# Side-chain chemistry at a nanobody interface with muconolactone delta-isomerase

The site considered here, on muconolactone delta-isomerase from Actinomycetes, is largely helical and places acidic and basic side chains close to small nonpolar ones. A binder has to cover such a surface without burying charges that lack a partner. All structures and outcomes below were computed, and no affinity was measured.

Target sequence: MREFLVEITTSVPEGTSQDEIEERRAAEAVRARELAAAGHLARLWRPVGEKRSIGVWRAADERELHEKVLDTLPLRPWMTARVTALEPHPNDPGPA

Starting nanobody: EVQLVESGGGLVQAGGSLRLSCVASGITVGTSFLAWYRQPPGNERDWVATIGRSFTDYADSVKGRFTVSRDNAKNTLYLQMNSLEPEDTATYYCWDLMRKIWGQGTLVTVSS

Folding the sequences together gives this model.
């Protein structure tokens, strides 16, 4: 699989009930764990002091990343995603 | 013990409709996070739809044609499939997201 840097900002629409917000977030956590176990989500961070995420995701190509991975996230309707395809850097120290 | 049992699959012509059922035991369908997945012959399982207590989401490929619903009195999840296409041919599975339990699947064959 190829690696992608994915930056996600989530914007909850006005008028969304607190119940829907909480339910989608709980389902998101479960779905993210499933994707991690399947090898699609490698790392996930939050920039200090910001309410967005940065992560390393894996898929065969960018189409699969969207259609079979990101679009399956319960928060997807509220997400804006920026995707950057990655390749190894010559100075990459590799996994620990 | 949690069990999910799918039924309602069969042979249907393109353009036709079919309703699948997923009967649950050991959980309450009305408060669970459930999903439909499908596995086309020789392929991986693809997400179809997710239903929670307060939301329902669909894969783009089925939006407008498929509808998920439930009957709490029968503890049953439904998938209504309309305007079926040969590409919808697959074994359909019910999935409990929180408990990570799959049903046994029900085969849908859409002929042209």
């Amino acid at each position: 699989m190829r690696e992608f840097l994915v930056e996600i900002t989530t914007s909850v629409p006005e008028g969304t009930s607190q119940d829907e917000i909480e339910e989608r977030r709980a389902a998101e956590a479960v779905r993210a764990r499933e994707l991690a176990a399947a090898g699609h989500l490698a790392r996930l961070w939050r920039p200090v002091g910001e309410k967005r995420s940065i992560g390393v995701w894996r898929a065969a190509d960018e189409r699969e990343l969207h259609e079979k991975v990101l679009d399956t996230l319960p928060l997807r309707p509220w997400m804006t995603a920026r995707v950057t395809a990655l390749e190894p850097h010559p100075n990459d120290p590799g996994p620990a | 013990e949690v069990q999910l049992v799918e039924s309602g699959g069969g042979l249907v012509q393109a353009g036709g409709s079919l309703r699948l059922s997923c009967v649950a035991s050991g959980i309450t369908v009305g408060t669970s996070f459930l999903a439909w997945y499908r596995q086309p012959p020789g392929n991986e399982r693809d997400w179809v739809a997710t239903i929670g207590r307060s939301f329902t989401d669909y894969a783009d490929s089925v939006k407008g044609r498929f509808t998920v619903s439930r009957d709490n009195a029968k503890n049953t999840l439904y998938l209504q499939m309309n305007s079926l296409e040969p590409e919808d041919t697959a074994t359909y599975y019910c999935w409990d997201l929180m408990r990570k339990i799959w049903g046994q699947g029900t085969l849908v064959t859409v002929s042209s």

Residues are numbered sequentially along each chain, without an antibody numbering scheme. In the starting model, the nanobody's CDR2 loop lay against target Asp19, Glu23 and Arg24, while CDR1 touched Ala27 and CDR3 reached Val30 and Glu34. The framework met target Lys68 and Thr72. Each round edited the current lead, the best design up to that point, and was compared with it.

## CDR2 and the helix bearing Glu23

In round 1, S54K was predicted to disfavor binding strongly. Binder Ser54 had hydrogen-bonded to target Glu23, with a backbone bond as well, and the variant gave no reliable pose. Although lysine complements the nearby acids in charge, it may have been too long for this close approach.

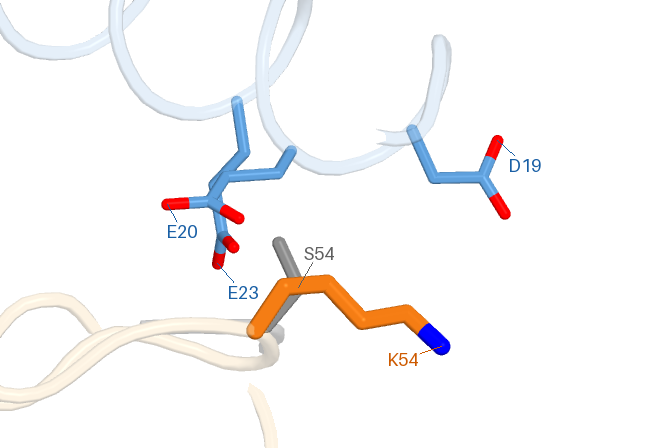
S54K beside target Asp19, Glu20 and Glu23, with the old side chain in gray, the new one in orange and target residues in blue. Throughout, dashed lines are the polar contacts of just the one model drawn; the text follows the consensus of the predictions, so the two can differ.

Round 2 introduced R53N/D57E, probably a much worse binder. Binder Arg53 had formed a salt bridge with target Asp19 and contacted Glu23, while binder Asp57 had paired with target Arg24. The variant could not be placed with confidence, and neither edit could be blamed individually.

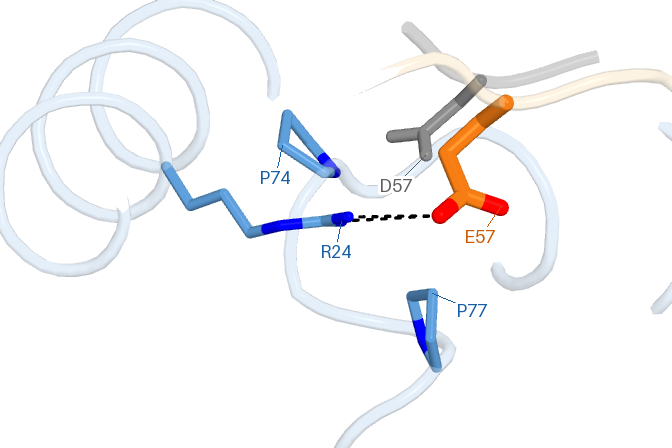
D57E with target Arg24, Pro74 and Pro77.

With S54T in round 3, the model predicted tighter binding. Threonine kept both hydrogen bonds to target Glu23 and added packing against Asp19 and Glu20. Its methyl group plausibly supplied extra contact while leaving the hydroxyl in place. This variant became the current lead.

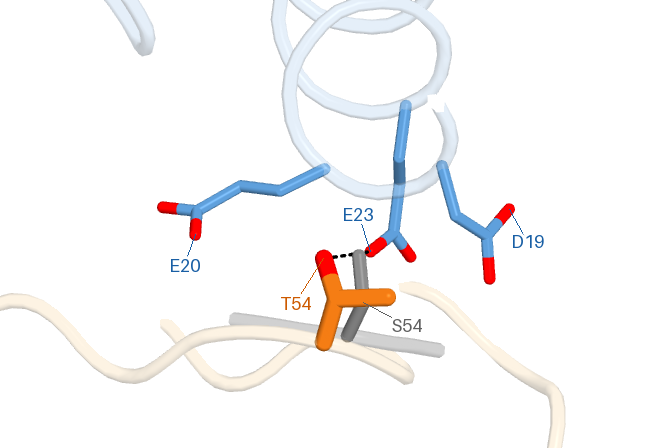
S54T with target Asp19, Glu20 and Glu23.

Round 4, F33V/F55W, was computed to be strongly stabilizing for binding, and both edits were carried forward. Binder position 33 exchanged contact with target Ala27 for packing on Glu23. Trp55 still lay against target Glu20 and Arg24, as phenylalanine had, and now hydrogen-bonded to Glu23, which an indole NH permits.

Elsewhere, binder Arg53 lost its Asp19 salt bridge and Thr54 lost its new packing, while Arg53, Asp57 and Met98 gained contacts with target Glu23, Pro77 and Ala26, respectively. The interface appeared to have resettled, and the gain could not be assigned to either edit alone.

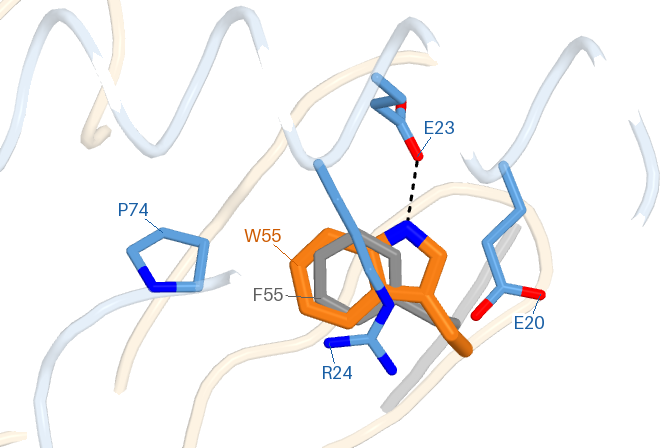
F55W with target Glu20, Glu23, Arg24 and Pro74.

Applied to the current lead in round 5, W55D strongly disfavored predicted binding. No dependable pose remained. Aspartate removed the ring that had covered target Glu20 and Arg24 and probably brought a negative charge close to Glu20 and Glu23, either of which could have been costly.

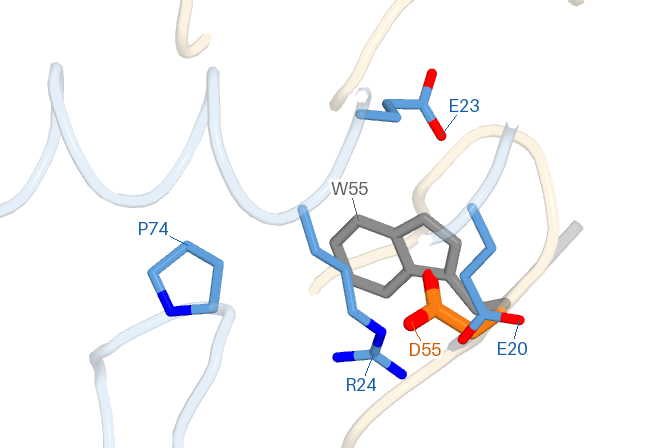
W55D, laid onto the earlier design's pose, with target Glu20, Glu23, Arg24 and Pro74.

## Around Arg24, Pro74 and neighboring contacts

Round 6 yielded D57N, probably a better binder, which became the current lead. The salt bridge from binder position 57 to target Arg24 gave way to a hydrogen bond, packing on Pro77 persisted, and a hydrogen bond to the Pro74 backbone appeared. Binder Met98 lost a contact with target Ala27. An amide can donate to a backbone carbonyl, as a carboxylate cannot, so asparagine plausibly served two partners at once.

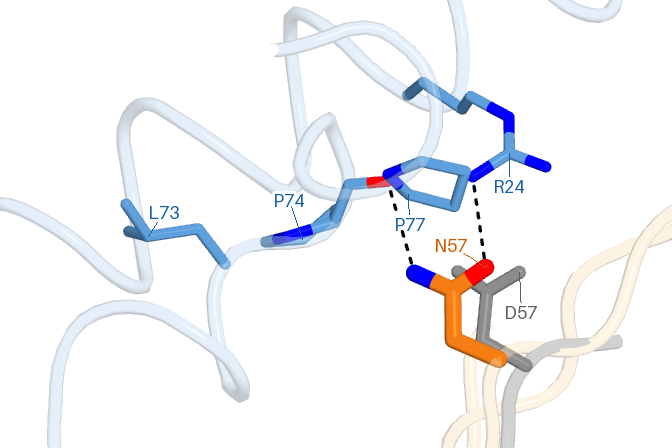
D57N with target Arg24, Leu73, Pro74 and Pro77.

When W55Y/L97R was introduced in round 7, much looser binding was predicted. Binder Tyr55 packed on target Glu20, Glu23, Arg24 and Pro74 but lacked the hydrogen bond to Glu23. In CDR3, Leu97 had rested on target Ala27 and Val30. Arginine left Ala27 and reached Glu34 for a salt bridge, but also lay against the like-charged Arg31.

Binder Arg53 and Thr54 regained contacts, while Val33 and Met98 lost theirs. Repulsion and lost nonpolar packing offered a plausible explanation, although the two edits were not separated.

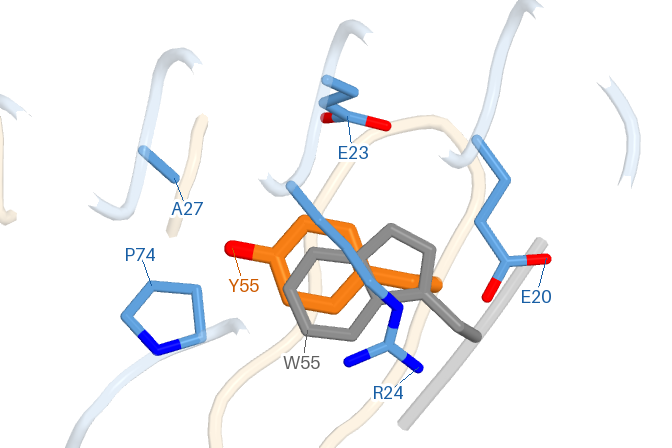
W55Y with target Glu20, Glu23, Arg24, Ala27 and Pro74.

Round 8, N57Y, was computed to destabilize binding. Tyrosine packed on target Leu73, Pro74 and Pro77 and hydrogen-bonded to the backbone of Thr72 and Leu73, but gave up asparagine's bonds to Arg24 and Pro74. Broader contact apparently did not replace that particular pair.

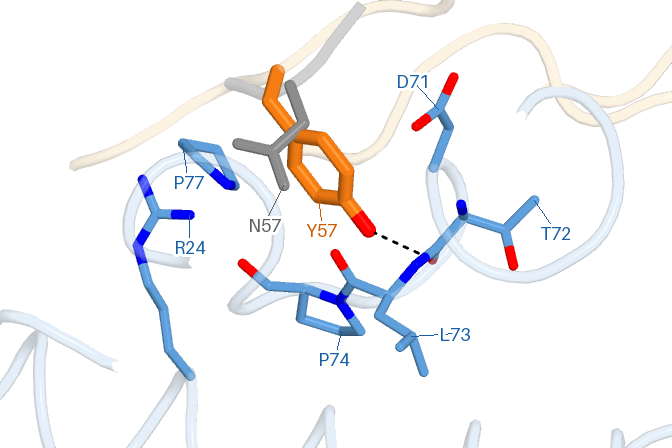
N57Y with target Arg24, Asp71, Thr72, Leu73, Pro74 and Pro77.

In round 9, N57D/W95Y was predicted to be binding-neutral and was not retained. Binder Asp57 recovered the salt bridge with target Arg24 and lost the Pro74 backbone bond. Tyr95 packed on and hydrogen-bonded to target Glu34, which tryptophan had only grazed, and Met98 regained Ala27. Since the first edit reversed round 6, the tyrosine may have offset a loss, but it was never tested alone.

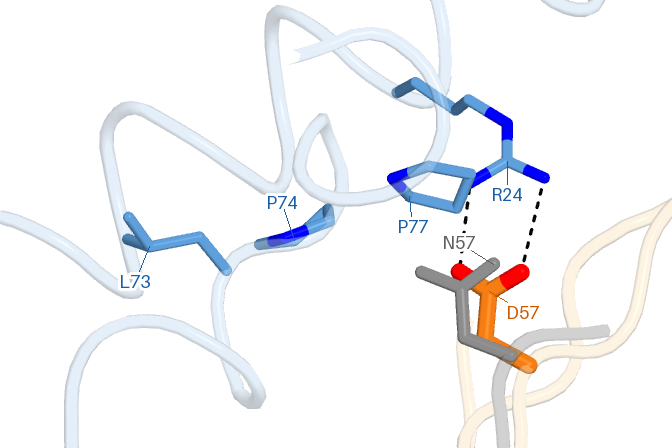
N57D with target Arg24, Leu73, Pro74 and Pro77.

Round 10 produced R53I/N57Q, probably a worse binder. Binder Ile53 preserved arginine's packing and backbone hydrogen bond with target Glu23, though without the positive charge. Gln57 kept contact with target Arg24 and Pro77, but its backbone partners became Asp71 and Leu73 in place of Pro74. Either the lost charge or the longer amide could have been responsible.

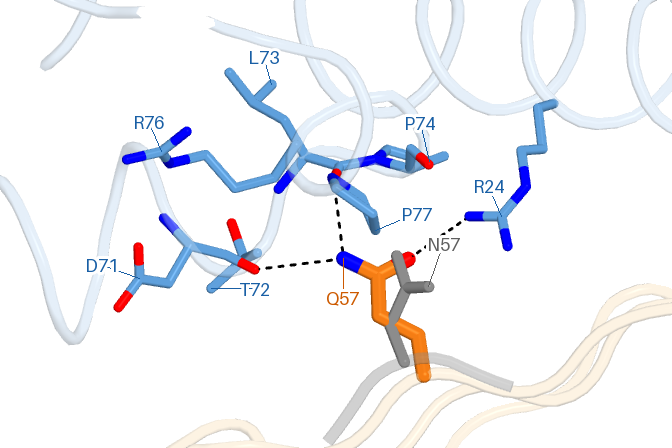
N57Q with target Arg24, Asp71, Thr72, Leu73, Pro74, Arg76 and Pro77.

With W55F in round 11, predicted binding held steady, and the current lead kept tryptophan. Phenylalanine packed on target Glu23, Arg24 and Pro74, without the Glu20 contact or the hydrogen bond. Binder Val33 gained target Ala27, Arg53 traded Glu23 packing for the Asp19 salt bridge, and framework Glu44 approached the like-charged target Glu64.

The indole hydrogen bond therefore seemed dispensable. By inference, F33V had mattered in round 4, and the loss of that bond was unlikely to explain round 7.

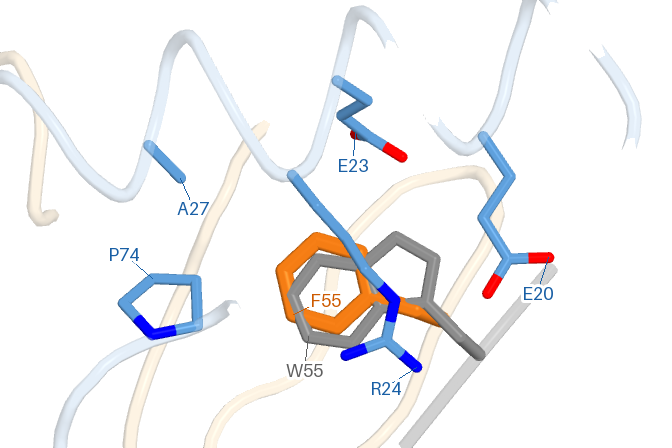
W55F with target Glu20, Glu23, Arg24, Ala27 and Pro74.

## CDR3, CDR1 and the helix face from Glu23 to Arg31

Round 12, L97Y, was computed to be destabilizing for binding. Tyrosine kept leucine's contacts with target Ala27 and Val30 and added Arg31 and Pro74. These contacts did not explain the decline, although a larger, more polar ring may have fitted the small nonpolar patch less well.

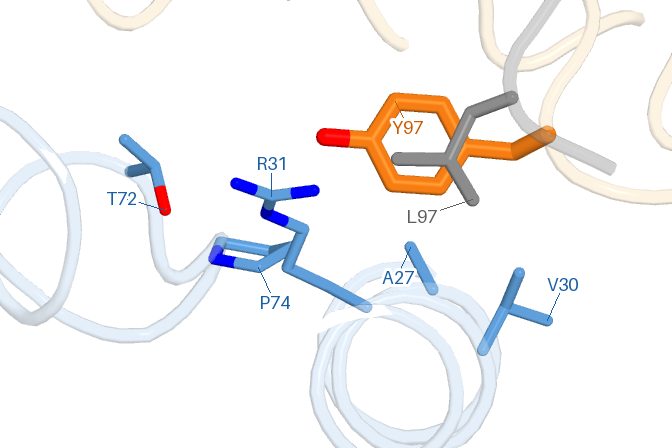
L97Y with target Ala27, Val30, Arg31, Thr72 and Pro74.

Applied in round 13, M98L left predicted binding about the same and was not adopted. Binder Met98 had packed on target Val30, whereas leucine held no consistent contact. The methionine contact thus appeared to contribute little.

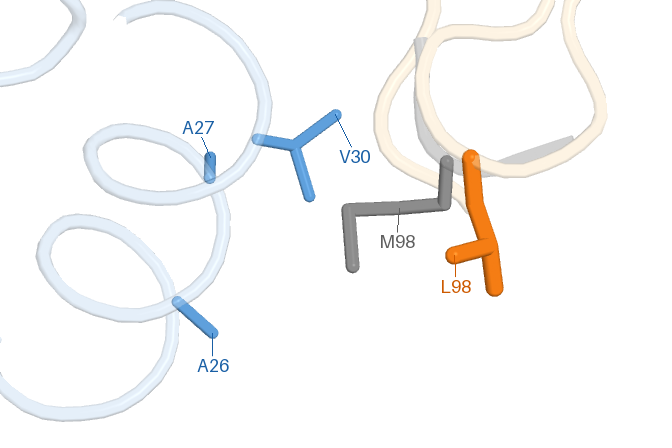
M98L with target Ala26, Ala27 and Val30.

Round 14 made T31D, probably a neutral change, and it too was left behind. Binder Thr31 in CDR1 had only brushed target Glu23, and aspartate made no lasting contact. The new charge was presumably tolerated because it remained in solvent.

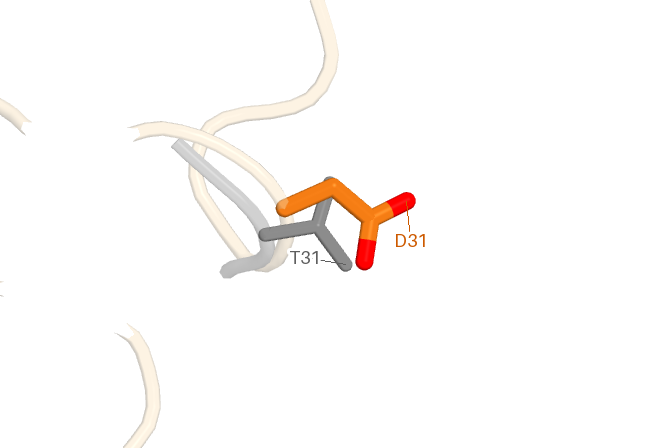
T31D, with no target residue close enough to be drawn.

On introducing G52L/L97F in round 15, the model predicted much looser binding. No credible pose was found. Binder Gly52 had lain just within reach of target Glu23, and Leu97 had covered Ala27 and Val30. Because the similarly sized Tyr97 had retained a pose, crowding at position 52 was a reasonable suspicion, though an untested one.

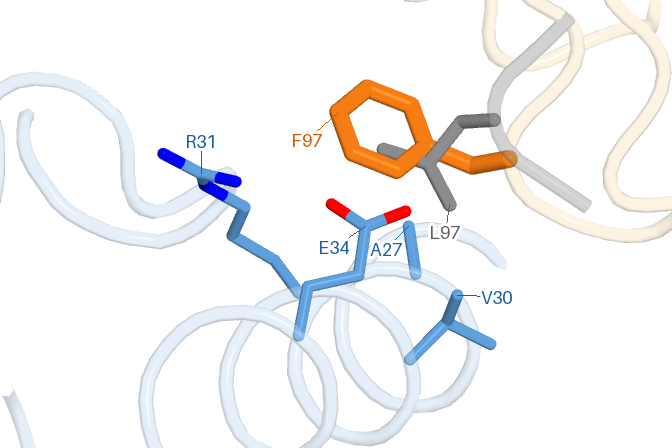
L97F with target Ala27, Val30, Arg31 and Glu34.

Round 16, V33H, was computed to destabilize binding. Histidine kept valine's packing on target Glu23 and added a hydrogen bond to it. However, binder Trp55 lost its own bond to Glu23, Arg53 lost packing there, and Leu97 left target Ala27. Renewed contacts from Arg53 to Asp19, and from Thr54 to Glu20 and Glu23, did not compensate. The bulkier ring may have displaced its neighbors.

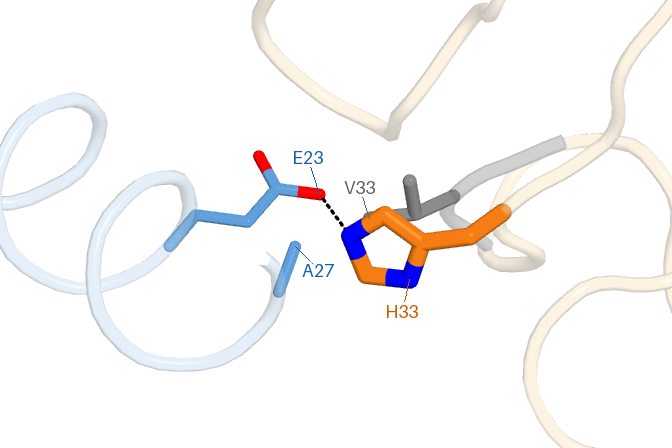
V33H with target Glu23 and Ala27.

## The assembled interface

The best design was that of round 6, carrying F33V/S54T/F55W/D57N. It was predicted to bind far better than the starting nanobody, with a confidently modelled interface.

Final nanobody: EVQLVESGGGLVQAGGSLRLSCVASGITVGTSVLAWYRQPPGNERDWVATIGRTWTNYADSVKGRFTVSRDNAKNTLYLQMNSLEPEDTATYYCWDLMRKIWGQGTLVTVSS

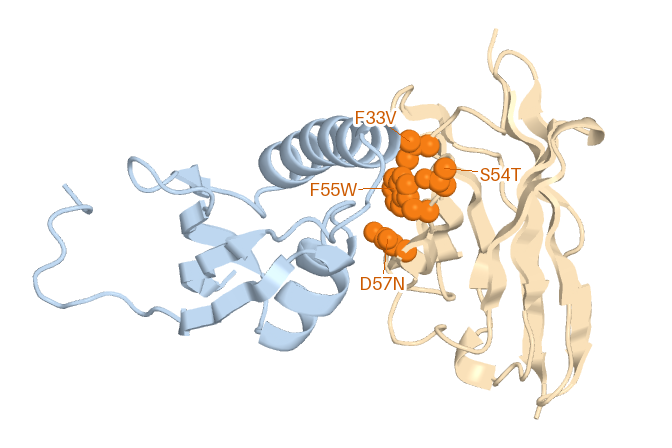
The final complex, with the target in pale blue, the binder in pale orange and side chains that differ from the start as orange spheres.

The predictions favored an interface centered on target Glu23 and Arg24. On the binder, this meant a compact valine at 33, an aromatic tryptophan or phenylalanine at 55, and asparagine at 57 to link Arg24 with the Pro74 backbone. Threonine was preferred at 54, although its direct contacts did not persist in the final model. Gly52 and Arg53 were replaced only in paired edits, which lends tentative support to keeping them.

Leucine at binder position 97 suited target Ala27 and Val30, while positions 31 and 98 each tolerated the one replacement tried. The framework contributed salt bridges from Glu44 and Asp46 to target Lys68 and packing from Trp47 on Asp71 and Thr72. Its Asp60 remained near the like-charged target Asp71, and none of these framework positions was varied.

The predictions argued against lysine at binder position 54, an acid at 55, and bulky rings at 33, 57 or 97. Overall they favored side chains sized to their places, since an added hydrogen bond or salt bridge did not reliably improve a design.